# Substitutions in a minibinder against cation tolerance protein CutA

The target is cation tolerance protein CutA from Bacteria candidate phyla.

Target sequence: MNQKYIVVYTTFPNRRIAEKVIDGLVNAKMAACGNIFTLFSIYRWQGEVEKTPEYGAFIKTKRSRYRAVEKYIKENHPYELPEIIAWDIGCGQRTYLNWINKVTD

Starting binder sequence: GEEMEGLTPEQRAVAEAVDGIFERAMDIIKERRRRGEMSDGQARSFFHRLVRFVIANVLDPVADDEELFDALYRIILRYKRELLEELAQ

Predicted starting complex, target first:
Amino acid sequence: MNQKYIVVYTTFPNRRIAEKVIDGLVNAKMAACGNIFTLFSIYRWQGEVEKTPEYGAFIKTKRSRYRAVEKYIKENHPYELPEIIAWDIGCGQRTYLNWINKVTD
Amino acid sequence: GEEMEGLTPEQRAVAEAVDGIFERAMDIIKERRRRGEMSDGQARSFFHRLVRFVIANVLDPVADDEELFDALYRIILRYKRELLEELAQ
Repeated sequence: MNQKYIVVYTTFPNRRIAEKVIDGLVNAKMAACGNIFTLFSIYRWQGEVEKTPEYGAFIKTKRSRYRAVEKYIKENHPYELPEIIAWDIGCGQRTYLNWINKVTD
Repeated sequence: GEEMEGLTPEQRAVAEAVDGIFERAMDIIKERRRRGEMSDGQARSFFHRLVRFVIANVLDPVADDEELFDALYRIILRYKRELLEELAQ
């Protein structure tokens, strides 16, 4: 039976907040790791267009942990409606994917 | 609040200023909503922009001051919860 793995994508307005959230996810074994990168966001919120530099994160975990990851990000994000989406990892290095399963609950 | 525990006087002054800014913003939101002068969307937009302003102008510059940063971060999270409670009424 094949274990399914995902990348959860989210963004943060601040690097340190991104680090704190990802650190919390990893320490609680909800995620295996997260990659943080800089980006520039343009989005509409409540009738206003916002334009701002931000920090994105690719969070790797198994599919069964999605709800826990989503809840944790929502509770620890400074925004009311943080961007949280996920997609399946269609293929990957077998030992790397096995590692994701090994380090998550 | 409890976010201020362990801060130096200088750190506490900054945290109290940010707390005061959010407290005043919430007072304004609550009063204008009570008077029918602010929609839920307007309150959400105002608060979102205030959070972005504080992060950019206060949290970003103090990223290397761990205790102050953590205090400010917790203050923001507390006021986010307060806004959500207000809008749920």

All structures and effects on binding described here are computed predictions, not measurements.

## Contacts near target Glu50 and Arg16

The first variant is R49H+F69V. Binder Arg49 forms salt bridges with target Glu48 and Glu50, while Phe69 rests against target Asn14, Arg16 and Ile17. The variant is expected to fall short of the starting design, which remains the template, meaning the best design so far. His49 hydrogen-bonds to target Glu50 without either salt bridge, and Val69 reaches only target Arg16. Lost charge pairing, reduced nonpolar cover or both may be responsible.

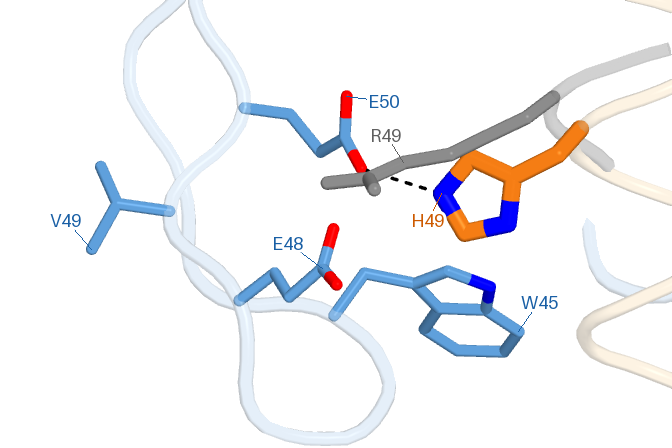
R49H near target Trp45, Glu48 and Glu50, with the old side chain gray, the new one orange and target residues blue. Only one of the repeated predictions is pictured each time, with dashes for its possible hydrogen bonds; the text counts only contacts that most of the models share.

V62I+A63E alters the binder loop between helices 2 and 3, where Val62 has no stable target contact and Ala63 makes a backbone hydrogen bond to target Arg16. With these substitutions in place, predicted binding rises, and the variant becomes the template. Both new residues only graze target Arg16. Glutamate may complement that arginine's charge, although no salt bridge appears.

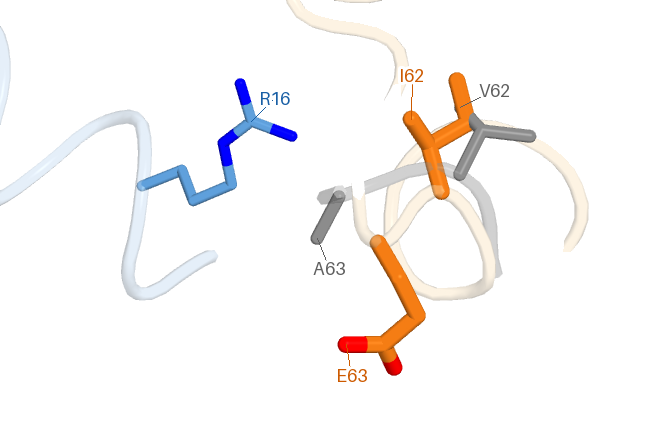
V62I+A63E beside target Arg16.

D19F+R52K pairs a helix 1 position away from the interface with binder Arg52, which forms a salt bridge with target Glu50, hydrogen-bonds to target Thr52 and lies against target Tyr79. Predicted binding stays about level, and the template is kept. Phe19 makes no lasting contact. Lys52 retains the Glu50 and Tyr79 interactions and hydrogen-bonds to target Tyr43 instead of Thr52, perhaps an even exchange.

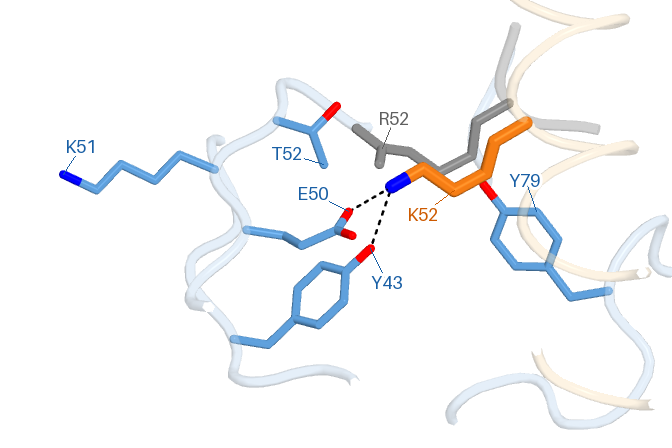
R52K among target Tyr43, Glu50, Thr52 and Tyr79.

G41D+R52Y replaces the same arginine along with binder Gly41, which brushes target Gln46. In the model, the binder appears to bind about as tightly as the template, which stands. Asp41 has no stable contact, and Tyr52 keeps just the hydrogen bond to target Thr52. The Glu50 salt bridge thus seems dispensable here, possibly offset by new contacts from binder Ser45 and Val51.

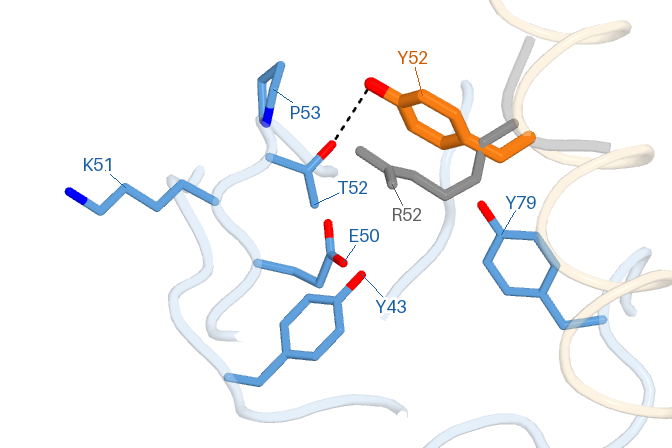
R52Y among target Tyr43, Glu50, Thr52 and Tyr79.

## Helix 3 and the target segment from Asn76 to Glu80

R44Y+L77N changes binder Arg44, which meets target Gln46 and forms a salt bridge with target Glu80, and Leu77, which sits against target Asn76 and His77. The pair is a large predicted setback for binding and is discarded. Tyr44 touches target Glu80 but cannot pair with its charge, and the polar Asn77 no longer reaches target His77. Either loss could matter.

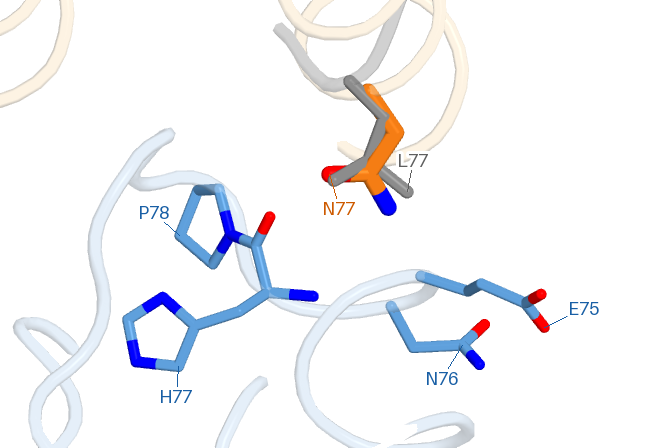
L77N beside target Asn76, His77 and Pro78.

L72A+I76T shortens two helix 3 side chains: Leu72, with no regular target contact, and Ile76, which leans on target Pro78. Given these substitutions, the variant is expected to surpass the template, and it takes over that role. Ala72 stays clear of the target and Thr76 only skims Pro78, but binder Val51 and Lys80 now press against that proline. Reduced bulk may let the helices settle more closely around it.

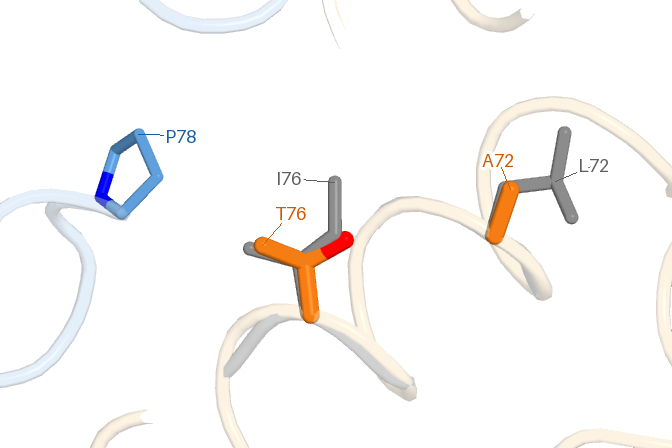
L72A+I76T near target Pro78.

R52K+Y73L again replaces binder Arg52, together with Tyr73, which covers target Ile17 and Lys20 and hydrogen-bonds to the backbone of target Asn76. With both in place, computed binding falls, so the template is unchanged. Leu73 preserves the packing but has no hydroxyl for the hydrogen bond. Lys52 loses target Thr52, this time without gaining Tyr43. Both missing polar links may contribute.

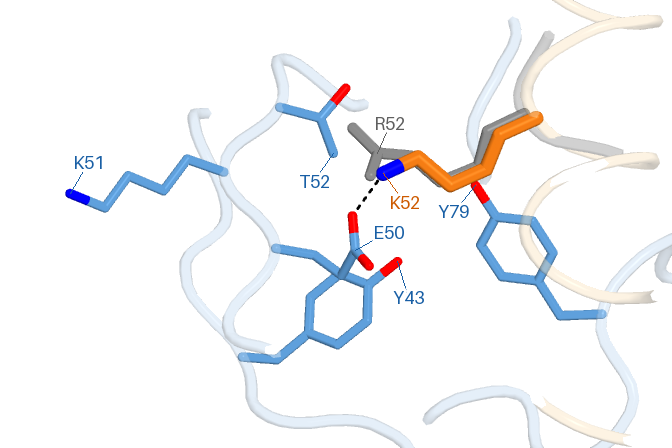
R52K with target Glu50, Thr52 and Tyr79.

## Helix 2 and the surface around target Trp45 and Tyr79

In H48L+L84M, the outgoing binder His48 hydrogen-bonds to target Tyr43 and nestles against target Trp45 and Tyr79, while Leu84 touches target Glu80. Predicted binding goes down, and the pair is dropped. Met84 maintains its contact, whereas Leu48 keeps Trp45 and Tyr79 but loses Tyr43. A polar ring plausibly suits this aromatic cluster better, although binder Arg52 also loses its hydrogen bond to target Thr52.

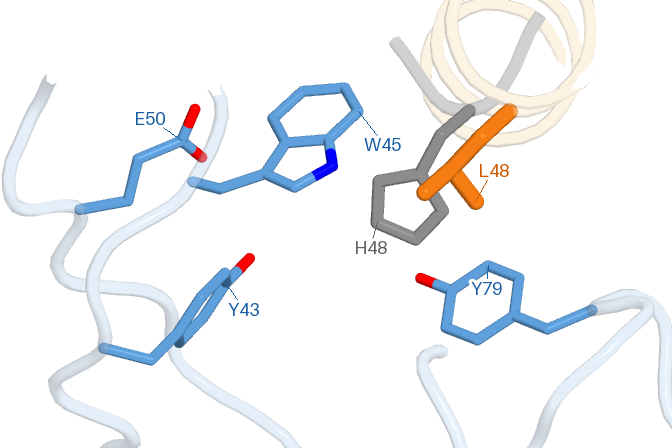
H48L among target Tyr43, Trp45, Glu50 and Tyr79.

R52K+R74E combines the lysine substitution at the target Glu50 and Thr52 site with a charge reversal at binder Arg74, which has no consistent target contact. The modelled binder appears to bind far less tightly and is not retained. Lys52 again lacks the Thr52 bond, and Glu74 makes only marginal contact with target Lys20. These contacts do not explain the size of the drop.

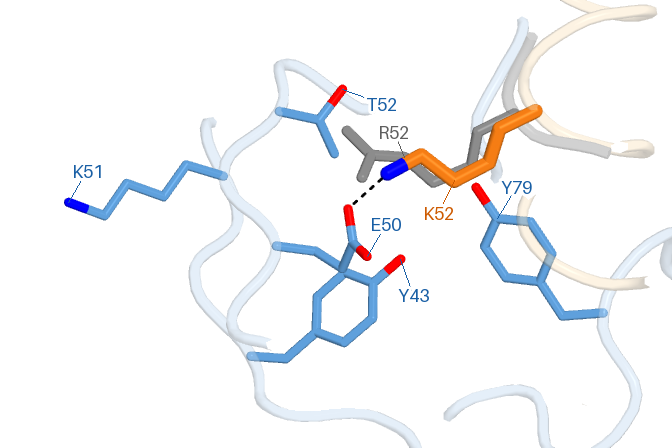
R52K near target Tyr43, Glu50, Thr52 and Tyr79.

R44N+L83K involves two binder neighbors of target Glu80. Arg44 forms a salt bridge with it and also meets target Trp45 and Gln46, while Leu83 scarcely reaches it. The combination is a predicted setback, leaving the template as it is. Lys83 supplies a new salt bridge to Glu80, but Asn44 touches only Gln46. Relocating the charge apparently does not make up for the arginine's longer reach.

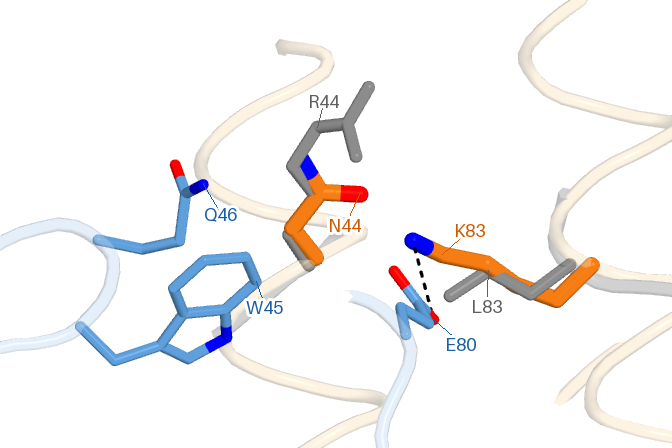
R44N+L83K with target Trp45, Gln46 and Glu80.

R52K+L68A replaces Arg52 once more and trims binder Leu68, which makes no sustained target contact. The variant is expected to fall short of the template and is set aside. Lys52 holds target Glu50 and Tyr79 but not Thr52, and Ala68 remains off the interface. The recurring loss suggests that arginine's branched, hydrogen-bonding tip is useful in this template, though Ala68 might also loosen the binder's fold.

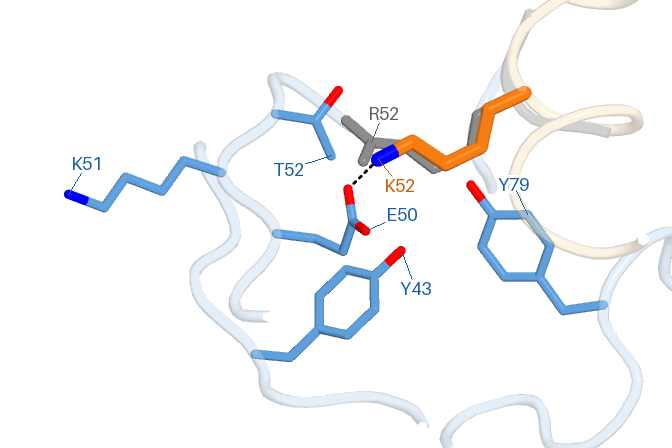
R52K beside target Glu50, Thr52 and Tyr79.

## Contacts around target Asn14 to Lys20

F69Y+D70N alters binder Phe69, now spanning target Asn14, Arg16, Ile17 and Lys20, and Asp70, which forms a salt bridge with that lysine. With these substitutions, predicted binding falls sharply, and the template stays. Tyr69 hydrogen-bonds to target Asn14 and still meets Arg16, but leaves Ile17 and Lys20. Asn70 offers Lys20 only a neutral hydrogen bond. The new bonds probably repay neither the lost packing nor the lost charge pair.

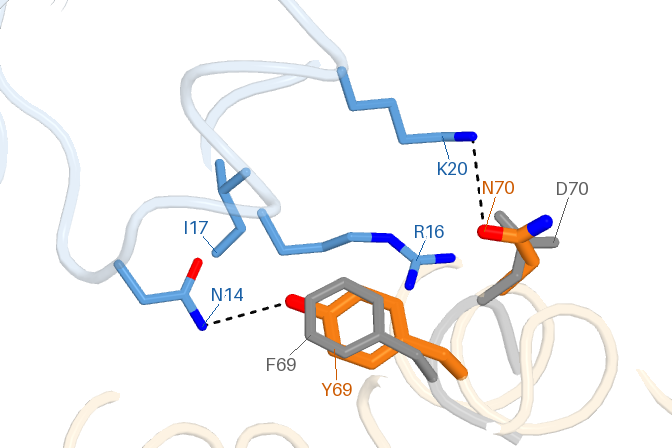
F69Y+D70N with target Asn14, Arg16, Ile17 and Lys20.

R49Y+L59F places rings at two lightly engaged helix 2 positions: Arg49, by now only brushing target Glu48 and Glu50, and Leu59, at the edge of target Asn14 and Ile17. Computed binding goes down, and neither is kept. Tyr49 lies against target Trp45 and hydrogen-bonds to Glu50, while Phe59 remains peripheral. Binder His48 loses target Tyr43, but that also occurs in variants with level predictions, so the cause is uncertain.

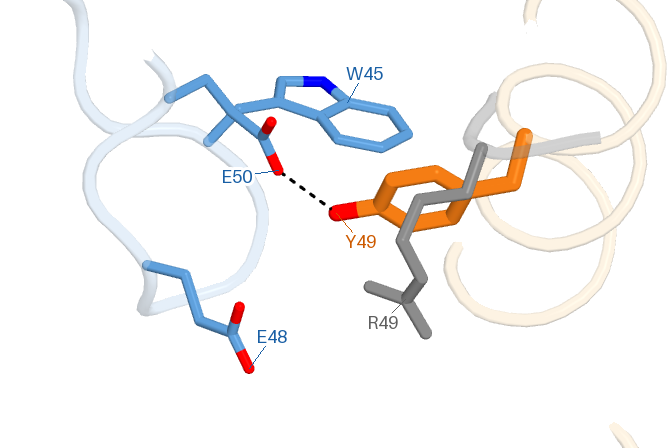
R49Y near target Trp45, Glu48 and Glu50.

L59I+E63L changes the same leucine and binder Glu63, which lightly touches target Arg16. In the prediction, the binder appears to bind much less tightly and does not replace the template. Ile59 only grazes target Asn14. Leu63 lies against target Arg16 and makes a backbone hydrogen bond to it, while binder Ile62 loses the one it has in the template and Phe69 slips from target Asn14 and Lys20. Removing the negative charge or branching the side chain at 59 may unsettle this region.

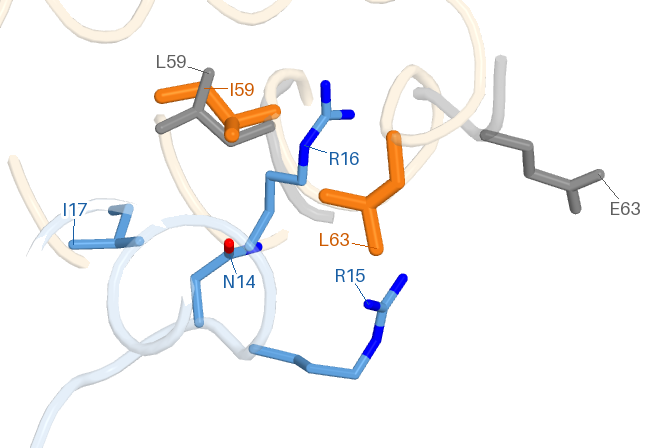
L59I+E63L near target Asn14, Arg16 and Ile17.

R52T+Y73F shortens binder Arg52, the partner of target Glu50 and Thr52, and removes the Tyr73 hydroxyl that bonds to the backbone of target Asn76. The pair is a large predicted setback and is rejected. Thr52 of the binder touches only target Tyr79. Phe73 covers target Ile17, Lys20 and Pro78 but forms no hydrogen bond. Losing polar anchors on both helices is a likely cause.

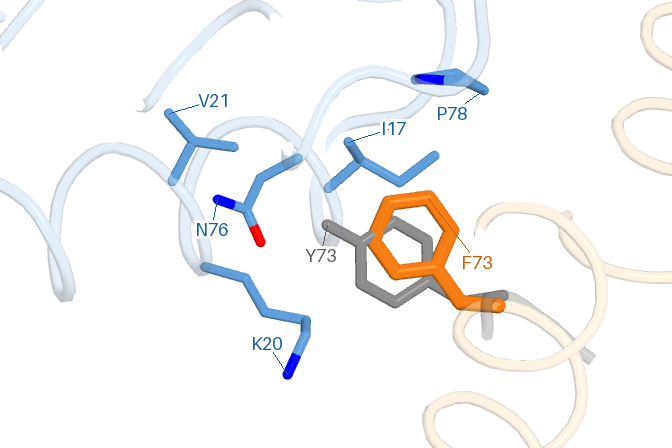
Y73F among target Ile17, Lys20, Asn76 and Pro78.

I62V+E63A restores the starting loop residues, replacing binder Ile62, with its backbone hydrogen bond to target Arg16, and Glu63, which skirts the same residue. The variant is expected to fall short of the template, which is retained. Val62 has no stable contact, and Ala63 touches Arg16 only faintly. This supports the value of the Ile62 and Glu63 pair without separating their roles.

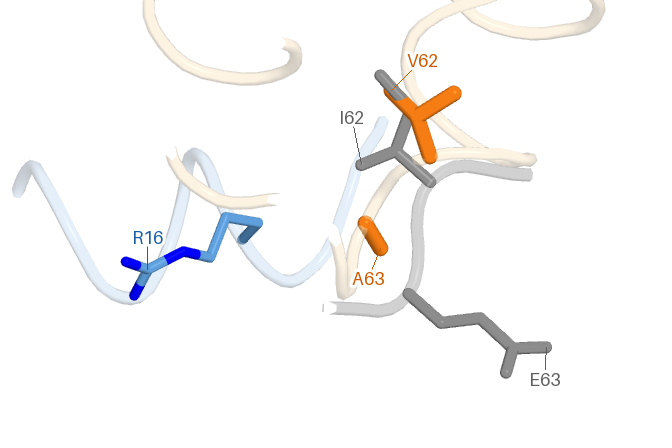
I62V+E63A beside target Arg16.

## The overall interface

The best design carries V62I+A63E+L72A+I76T. It is predicted to bind far better than the starting design, with a confidently modelled interface.

Final binder sequence: GEEMEGLTPEQRAVAEAVDGIFERAMDIIKERRRRGEMSDGQARSFFHRLVRFVIANVLDPIEDDEELFDAAYRITLRYKRELLEELAQ

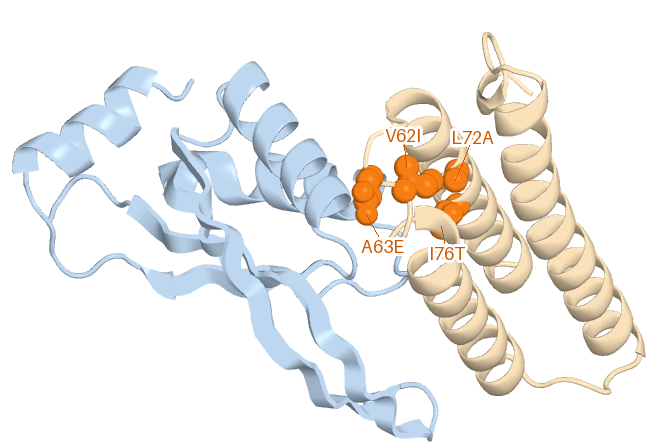
The whole final complex, with the target pale blue, the binder pale orange and side chains that differ from the start as orange spheres.

Because every substitution is tested in a pair, preferences at single positions remain inferences. On binder helix 2, the predictions favor a long cationic Arg44 spanning target Trp45, Gln46 and Glu80, and a polar His48 ring among target Tyr43, Trp45 and Tyr79. Arg52 suits target Glu50 and Thr52, although lysine and tyrosine are tolerated in an earlier template. Nonpolar Val51 and Ile55 cover target Pro78.

In the binder loop, the predictions favor Ile62 with acidic Glu63 near target Arg16, while Asp60 hydrogen-bonds to target Asn14. On helix 3, they favor a nonpolar Phe69 ring over target Ile17, acidic Asp70 opposite target Lys20, a Tyr73 hydroxyl for the target Asn76 backbone, nonpolar Leu77 against target His77, and the smaller Ala72 and Thr76. Binder Lys80 adds hydrogen bonds to the backbone of target Lys74 and His77.

The predictions argue against removing the charge at binder positions 44, 63 or 70, reversing it at 74, shrinking or adding polarity to Phe69, and giving up the hydrogen-bonding groups at 48 and 73.